# A nanobody against a DRBM domain-containing protein

The starting design was a 118-residue nanobody lying across the strands of its target, a DRBM domain-containing protein from *Gymnopus androsaceus* JB14. All three CDR loops made contact, as did part of the framework. Structures and binding effects alike were computed, not measured, and may be mistaken.

Target sequence: MAEHPRTALNNWSARTGKNIFYQEQRFGPQHAEVWIVKVYVDGEQYGAGQATRKETAKEAAAIQAVNVLRNYGHQV

Starting nanobody: QVQLVESGGGLVQAGGSLRLSCAASRSDFSISNMGWYRQAPGKQRELVADINSHGNTFYADSVKGRFTIARDNAKNTAYLQMNSLKPEDTAVYYCNAVEKGRPGRELWGQGTQVTVSS

The predicted pose of the binder on its target:
Amino acid sequence: MAEHPRTALNNWSARTGKNIFYQEQRFGPQHAEVWIVKVYVDGEQYGAGQATRKETAKEAAAIQAVNVLRNYGHQV
Amino acid sequence: QVQLVESGGGLVQAGGSLRLSCAASRSDFSISNMGWYRQAPGKQRELVADINSHGNTFYADSVKGRFTIARDNAKNTAYLQMNSLKPEDTAVYYCNAVEKGRPGRELWGQGTQVTVSS
Repeated sequence: MAEHPRTALNNWSARTGKNIFYQEQRFGPQHAEVWIVKVYVDGEQYGAGQATRKETAKEAAAIQAVNVLRNYGHQV
Repeated sequence: QVQLVESGGGLVQAGGSLRLSCAASRSDFSISNMGWYRQAPGKQRELVADINSHGNTFYADSVKGRFTIARDNAKNTAYLQMNSLKPEDTAVYYCNAVEKGRPGRELWGQGTQVTVSS
């Protein structure tokens, strides 16, 4: 697992020219919201996260994206 | 325009299985990822399962080991095999697809009721 997955993705993006996009979705009222965050690399999804807090969902999505990219042999 | 056509919902006893299908109405439409969200009465919509064009899958913790998502890219169709169904899986299941290169542009299906009786 990457220590700082969003930083790893940002650095990898800078090195490779690949575009990183976070799609953020929120459902429900403030006291019972669900956040879903998906990470796209050049328009293809590589990670998803779901949590009651946005930053938690975003971190989970980034962790998954780093792991998937590394499994494909990328030096993320 | 492109529409998502859903099928496979219904009523099933606990422990049973159902298979959902979701097909884009045009095969020449390029889809990044397809998946299902669900919304139970009184609960918020949640992501259930998702699959990208390369076969990488993402599952909610509550369905891991019981649900399997698969995809036929030639048919722009995704399938959700739901095994070991529980009453807690009762919900409307919505197919979702994202156009490749346009992650802010989503397609949503009409929703399919799944009811699991005890």

Numbering is sequential along each chain, not by an antibody scheme. Substitutions are always in the binder, and the residues they contact are the target's.

## The strand face around target Glu44 and Ala48

Variant 1 combined S32E, F58L and K100M. Ser32 had hydrogen-bonded to the backbone of target Gly43 and Gln45, Phe58 had rested on Tyr46, Gly47, Ala48 and Gln64, and Lys100 had formed a salt bridge with Glu44. On a quick pass, the set seemed to hurt predicted binding badly. No reliable pose emerged. Adding an acid near target Glu44 while removing its positive partner may have contributed.

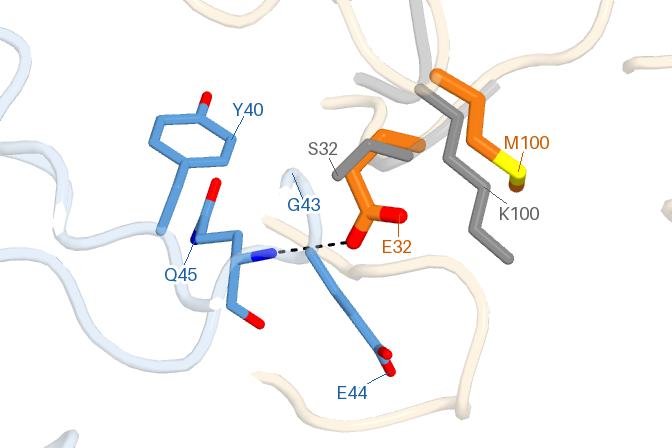
S32E and K100M near target Tyr40, Gly43, Glu44 and Gln45, with old side chains gray, new ones orange and target residues blue. Dashes in these pictures mark polar contacts in a single prediction; the text counts only contacts that most of the models share.

Variant 2 paired N56S and F58T in CDR2, where Asn56 had hydrogen-bonded to target Tyr72 and Phe58 had covered the strand around Gly47. Against the starting design, the pair sharply lowered modelled affinity. Ser56 only grazed target Val68, while Thr58 touched Ala48 and bonded to Gln64. The smaller side chains probably covered too little surface.

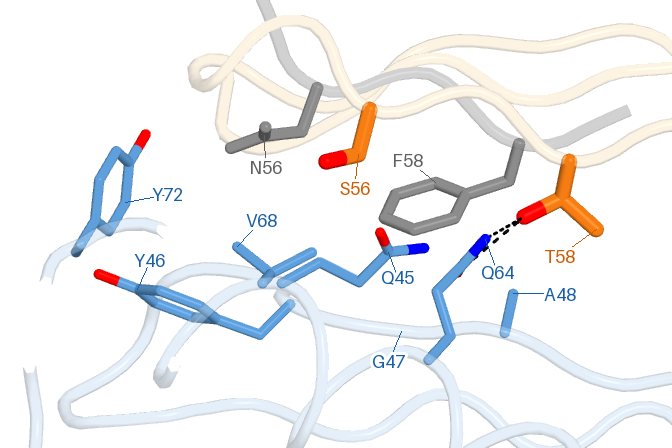
N56S and F58T near target Ala48, Gln64, Val68 and Tyr72.

Variant 3 carried F58L alone, removing the ring from target Tyr46, Gly47, Ala48 and Gln64. The takeaway was that predicted binding deteriorated greatly. Leu58 kept only Ala48. Glycine and alanine leave a strand's surface shallow, which likely suits a flat ring better than a branched chain.

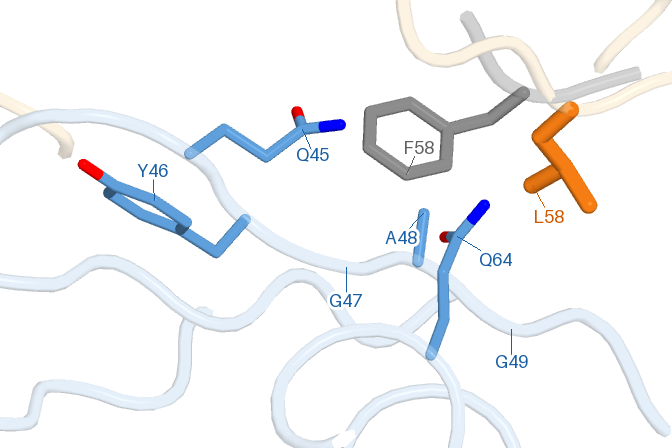
F58L beside target Tyr46, Gly47, Ala48 and Gln64.

Variant 4 joined F58Y, on that same patch, with V98R in CDR3, where valine had leaned on target Tyr40. At first look, the pair seemed to help predicted binding, and it became the working design. Tyr58 lay on target Ala48 and hydrogen-bonded to Gln50, while Arg98 both packed against and bonded to Tyr40. Either new bond could have helped, but this variant did not separate them.

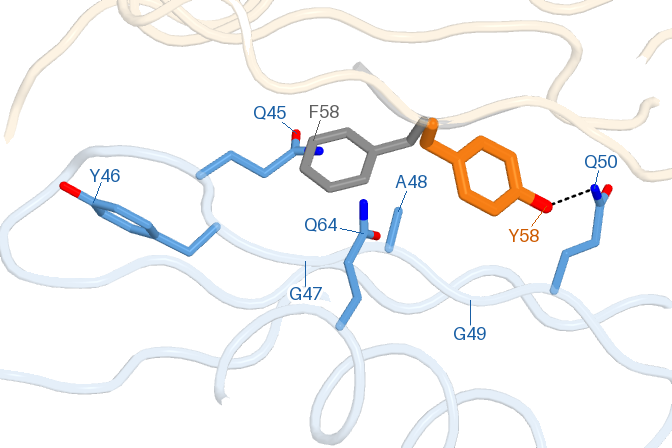
F58Y beside target Gly47, Ala48, Gln50 and Gln64.

Variant 5 made Y58L, replacing the tyrosine that touched target Ala48 and Gln50. With the working design as baseline, computed affinity fell steeply. Leu58 sat against target Ala48 and Gly49 without the Gln50 bond. Since leucine had also fared poorly against phenylalanine, the missing ring was the likelier cause.

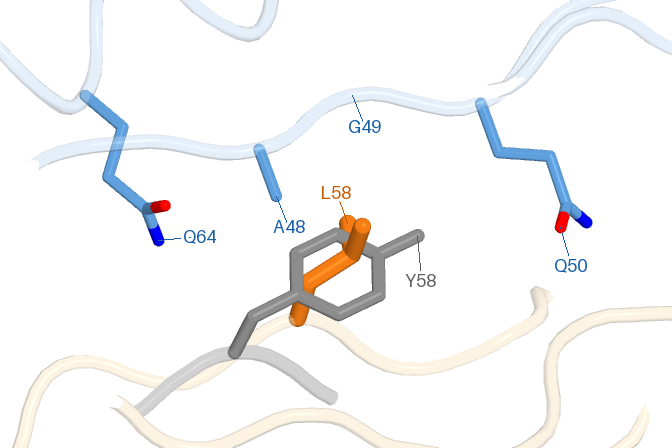
Y58L beside target Ala48, Gly49 and Gln50.

## Around target Gln45 and Tyr46

Variant 6 made N33S in CDR1, where asparagine had packed against and hydrogen-bonded to target Tyr40 and Gln45. The upshot was weaker predicted binding. Ser33 held only Gln45, and was probably too short to lie against the Tyr40 ring.

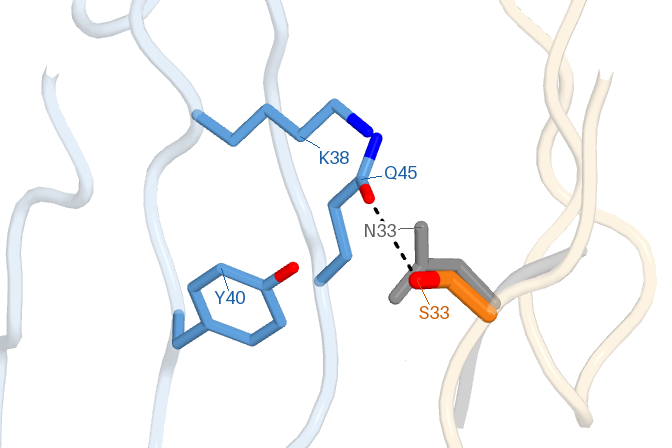
N33S near target Lys38, Tyr40 and Gln45.

Variant 7 made H54L in CDR2, where histidine had rested against target Glu44. On a quick reading, it seemed to help modelled binding, and it was carried forward. Leu54 nestled against target Tyr46 on the strand and Tyr72 on the helix. A nonpolar side chain plausibly suited those aromatic surfaces.

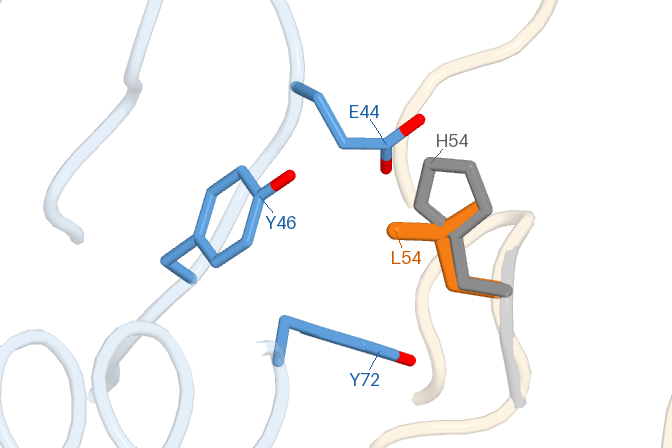
H54L near target Glu44, Tyr46 and Tyr72.

Variant 8 combined D50K and S53K in CDR2. Asp50 had formed a salt bridge with target Lys38 and a hydrogen bond with Gln45, and Ser53 had bonded to Glu44. Relative to the working design, expected affinity dropped sharply. The binder could not be placed with confidence. Repulsion between Lys50 and target Lys38 was a plausible cause, though S53K may have shared the blame.

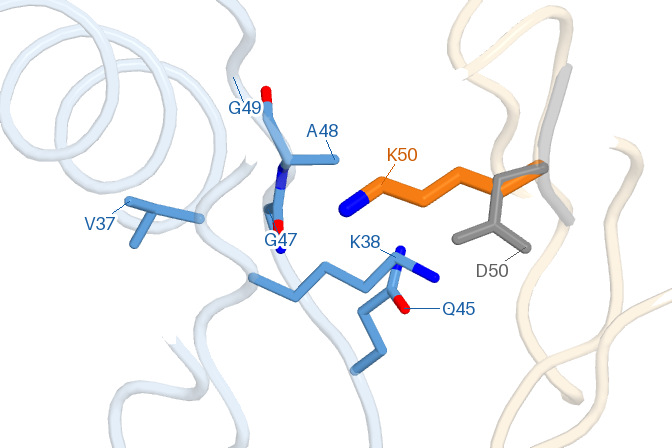
D50K, laid onto the earlier design's pose, near target Lys38 and Gln45.

Variant 9 paired D50W with N52T. Asp50 had engaged target Lys38 and Gln45, while Asn52 had lain against Glu44 and Gln45 and bonded to the latter's backbone. In short, predicted binding deteriorated severely. Again there was no trustworthy pose. Both substitutions at position 50 removed the acid, suggesting that the salt bridge mattered, although neither was tested alone.

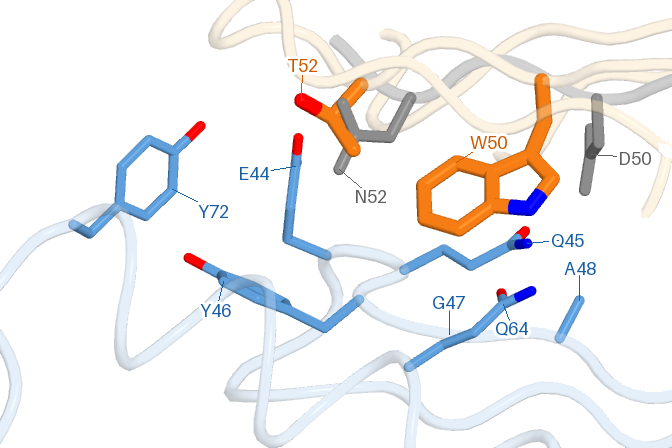
D50W and N52T near target Glu44, Gln45 and Tyr46.

## From target Gln23 across to the helix

Variant 10 combined N33S, Y58F and E106T. Asn33 had held target Tyr40 and Gln45, Tyr58 had touched Ala48 and Gln50, and Glu106 had hydrogen-bonded to Gln23 and Gln25. At a glance, the set seemed to hurt predicted binding. Ser33 kept its bonds but stopped packing against target Tyr40, Phe58 shifted onto Gln45, Tyr46 and Gly47, and Thr106 lost Gln25. The earlier result for N33S made it a likely contributor.

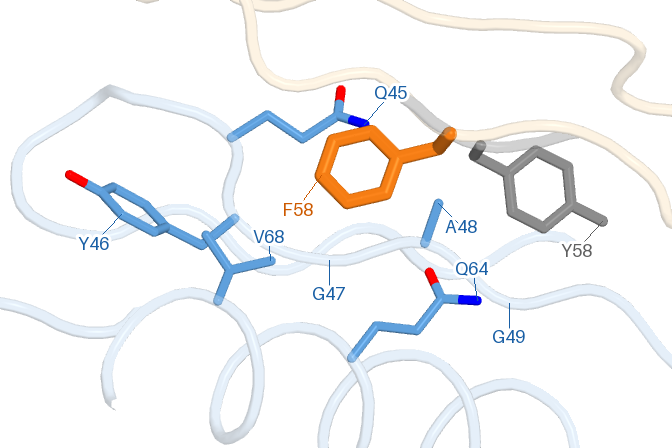
Y58F beside target Gln45, Tyr46, Gly47 and Ala48.

Variant 11 combined F29V, N56D and R102E. Phe29 had made no lasting contact, Asn56 had touched target Val68 and bonded to Tyr72, and Arg102 had rested on Asn19. Compared with the working design, modelled affinity rose, and all three substitutions were kept. Asp56 retained the helix contacts and added packing against target Tyr72, a possible source of the gain, though none was isolated. Val29 still had no steady partner, and Glu102 sat near the like-charged target Asp42, so their contacts explained no benefit.

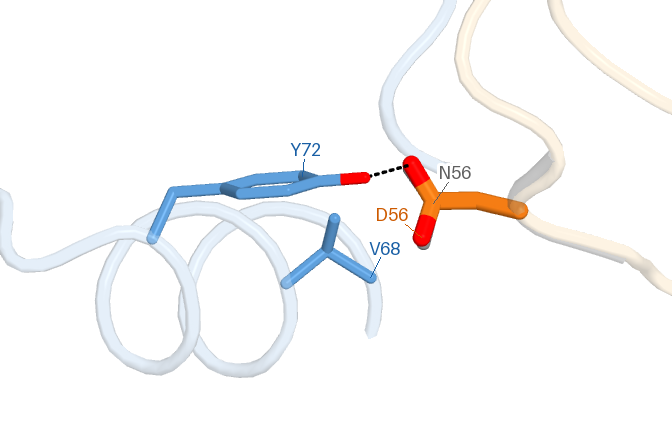
N56D beside target Val68 and Tyr72.

## Target Glu44 and its neighbours

Variant 12 combined S32T, N52Y and P103S. Ser32 had hydrogen-bonded to target Gly43, Glu44 and Gln45, Asn52 had engaged Glu44 and Gln45, and Pro103 had lain on Phe21. The takeaway was that predicted binding held steady, and the working design was unchanged. Thr32 kept bonds to target Glu44 and Gln45, Tyr52 stretched along the strand to bond with Gln64 and the Ala48 backbone, and Ser103 had no stable contact. Gains and losses may have cancelled.

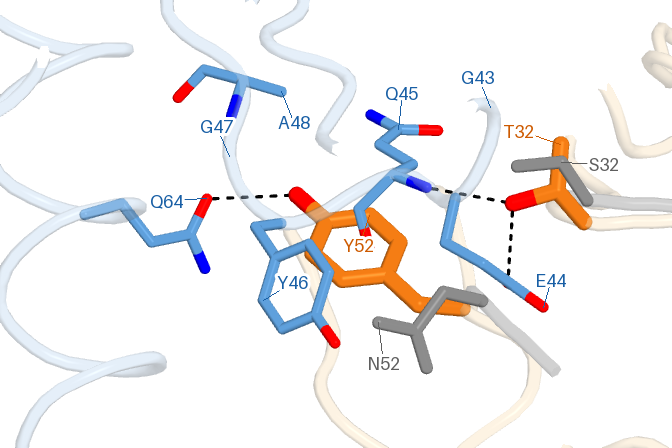
N52Y and S32T near target Glu44, Gln45, Ala48 and Gln64.

Variant 13 paired S53N with Y58L, altering the serine bonded to target Glu44 and the tyrosine on Ala48 and Gln50. A quick pass suggested heavy damage to computed binding. Asn53 only brushed target Glu44, and Leu58 scarcely reached Ile36, Ala48 and Gln50. Losing the ring could have been enough, so the effect of S53N remained unclear.

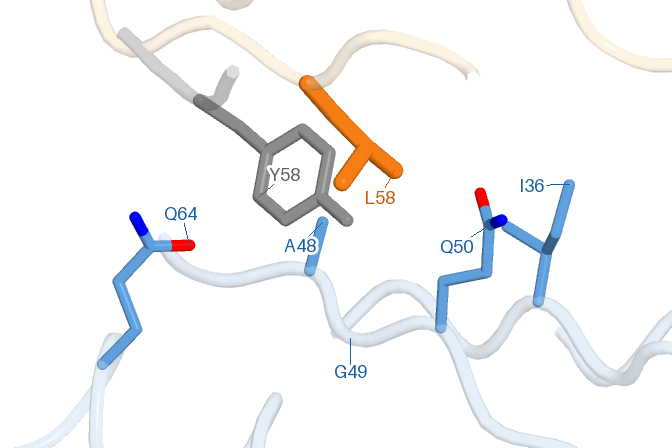
Y58L near target Ile36, Ala48 and Gln50.

Variant 14 combined S32E, K100Q and P103I. Ser32 had bonded along target Gly43 to Gln45, Lys100 had paired with Glu44, and Pro103 had touched Phe21. Set against the working design, predicted affinity was far lower. No dependable pose was found. As in variant 1, the binder gained an acid and lost a lysine near target Glu44, which suggested a charge mismatch.

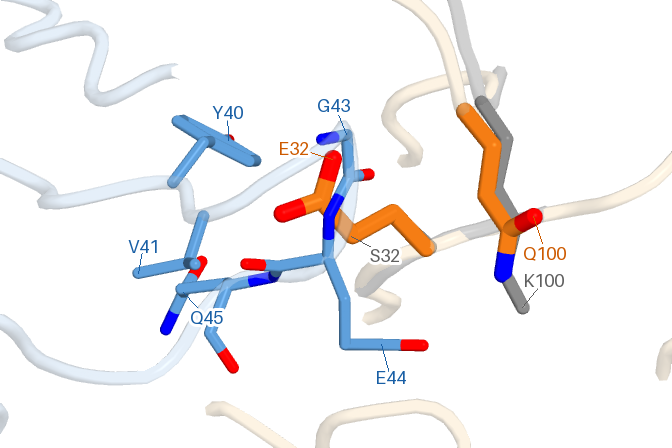
S32E and K100Q, laid onto the earlier design's pose, near target Gly43, Glu44 and Gln45.

Variant 15 combined S32K, Y58D and N96D. Ser32 had held the same stretch, Tyr58 had met target Ala48 and Gln50, and Asn96 had hydrogen-bonded to Lys38. In sum, modelled binding deteriorated greatly. The pose was too uncertain to interpret. Losing the ring at 58 was one likely cause, and crowding by the long Lys32 another.

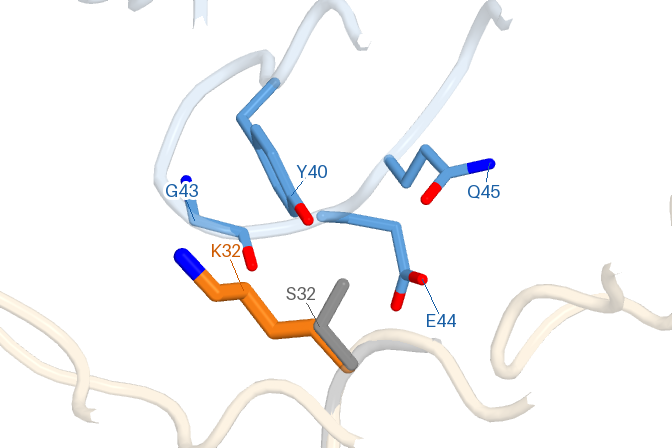
S32K, laid onto the earlier design's pose, near target Tyr40, Gly43, Glu44 and Gln45.

## Target Tyr40 and the Ala48 patch

Variant 16 made R98A, replacing the arginine that lay against and hydrogen-bonded to target Tyr40. At first look, it seemed to hurt predicted binding. Ala98 still touched Tyr40 but made no bond. Arginine's reach and polar tip, which valine also lacks, probably accounted for the difference.

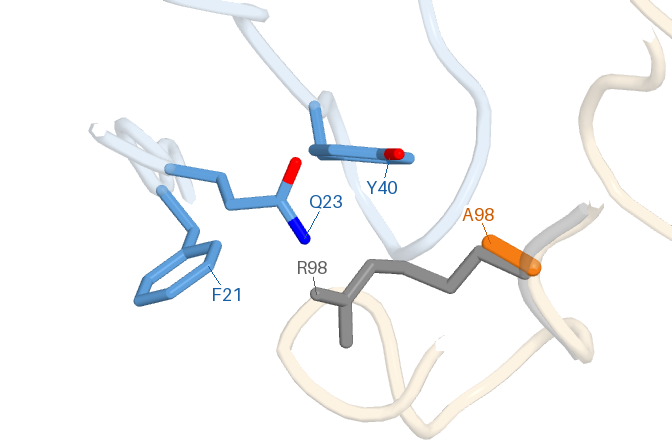
R98A near target Phe21, Gln23 and Tyr40.

Variant 17 made Y58L alone in the current background, where tyrosine still contacted target Ala48 and Gln50. With the working design as baseline, it greatly lowered expected affinity. Leu58 touched only Ala48, and the binder's framework residues Tyr37 and Leu47 lost packing against target Gln25 and Lys38, respectively. The ring may have helped seat the wider interface.

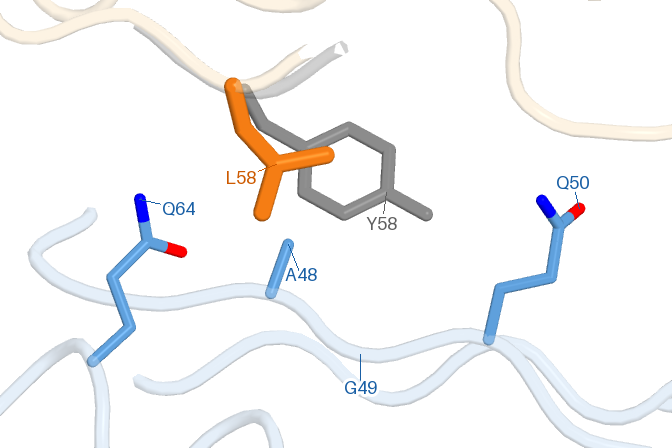
Y58L beside target Ala48, Gly49, Gln50 and Gln64.

Variant 18 made Y58F, removing the hydroxyl from the ring that lay on target Ala48 and bonded to Gln50. The upshot was that predicted binding held steady, and Tyr58 stayed. Phe58 kept the Ala48 contact without the bond, so the ring apparently mattered more than the hydroxyl. Together with R98A, this pointed to V98R as the likelier source of the gain in variant 4.

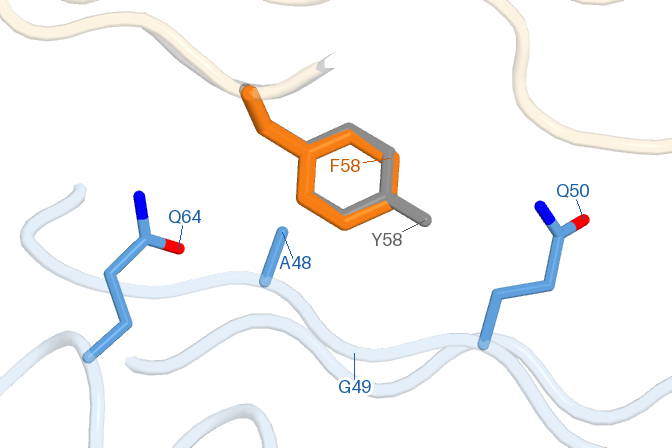
Y58F beside target Ala48, Gly49, Gln50 and Gln64.

## The whole interface

The best design was variant 11, carrying F29V, H54L, N56D, F58Y, V98R and R102E. It was predicted to bind far better than the start, with a confidently modelled interface.

Final nanobody: QVQLVESGGGLVQAGGSLRLSCAASRSDVSISNMGWYRQAPGKQRELVADINSLGDTYYADSVKGRFTIARDNAKNTAYLQMNSLKPEDTAVYYCNAREKGEPGRELWGQGTQVTVSS

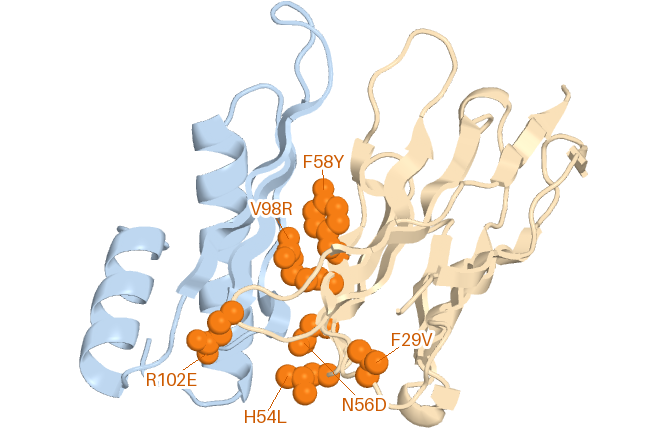
The final complex, with the target pale blue, the binder pale orange and side chains that differ from the start as orange spheres.

Most clearly, the predictions favored an aromatic ring, tyrosine or phenylalanine, at binder position 58 over target Ala48. They also favored leucine at 54 against target Tyr46 and Tyr72, with asparagine at 33 and arginine at 98 engaging target Tyr40. Support was less direct, coming only from combined substitutions, for a small hydroxyl side chain at 32, aspartate at 50 facing target Lys38, aspartate at 56 on the helix, and lysine at 100 facing target Glu44. The binder's framework residues Tyr37, Gln44, Arg45 and Leu47 also carried contacts but were never varied.

The predictions disfavored leucine at 58 and shorter side chains at 33 or 98. With less certainty, they also argued against long charged residues at 32 and against giving up either salt bridge.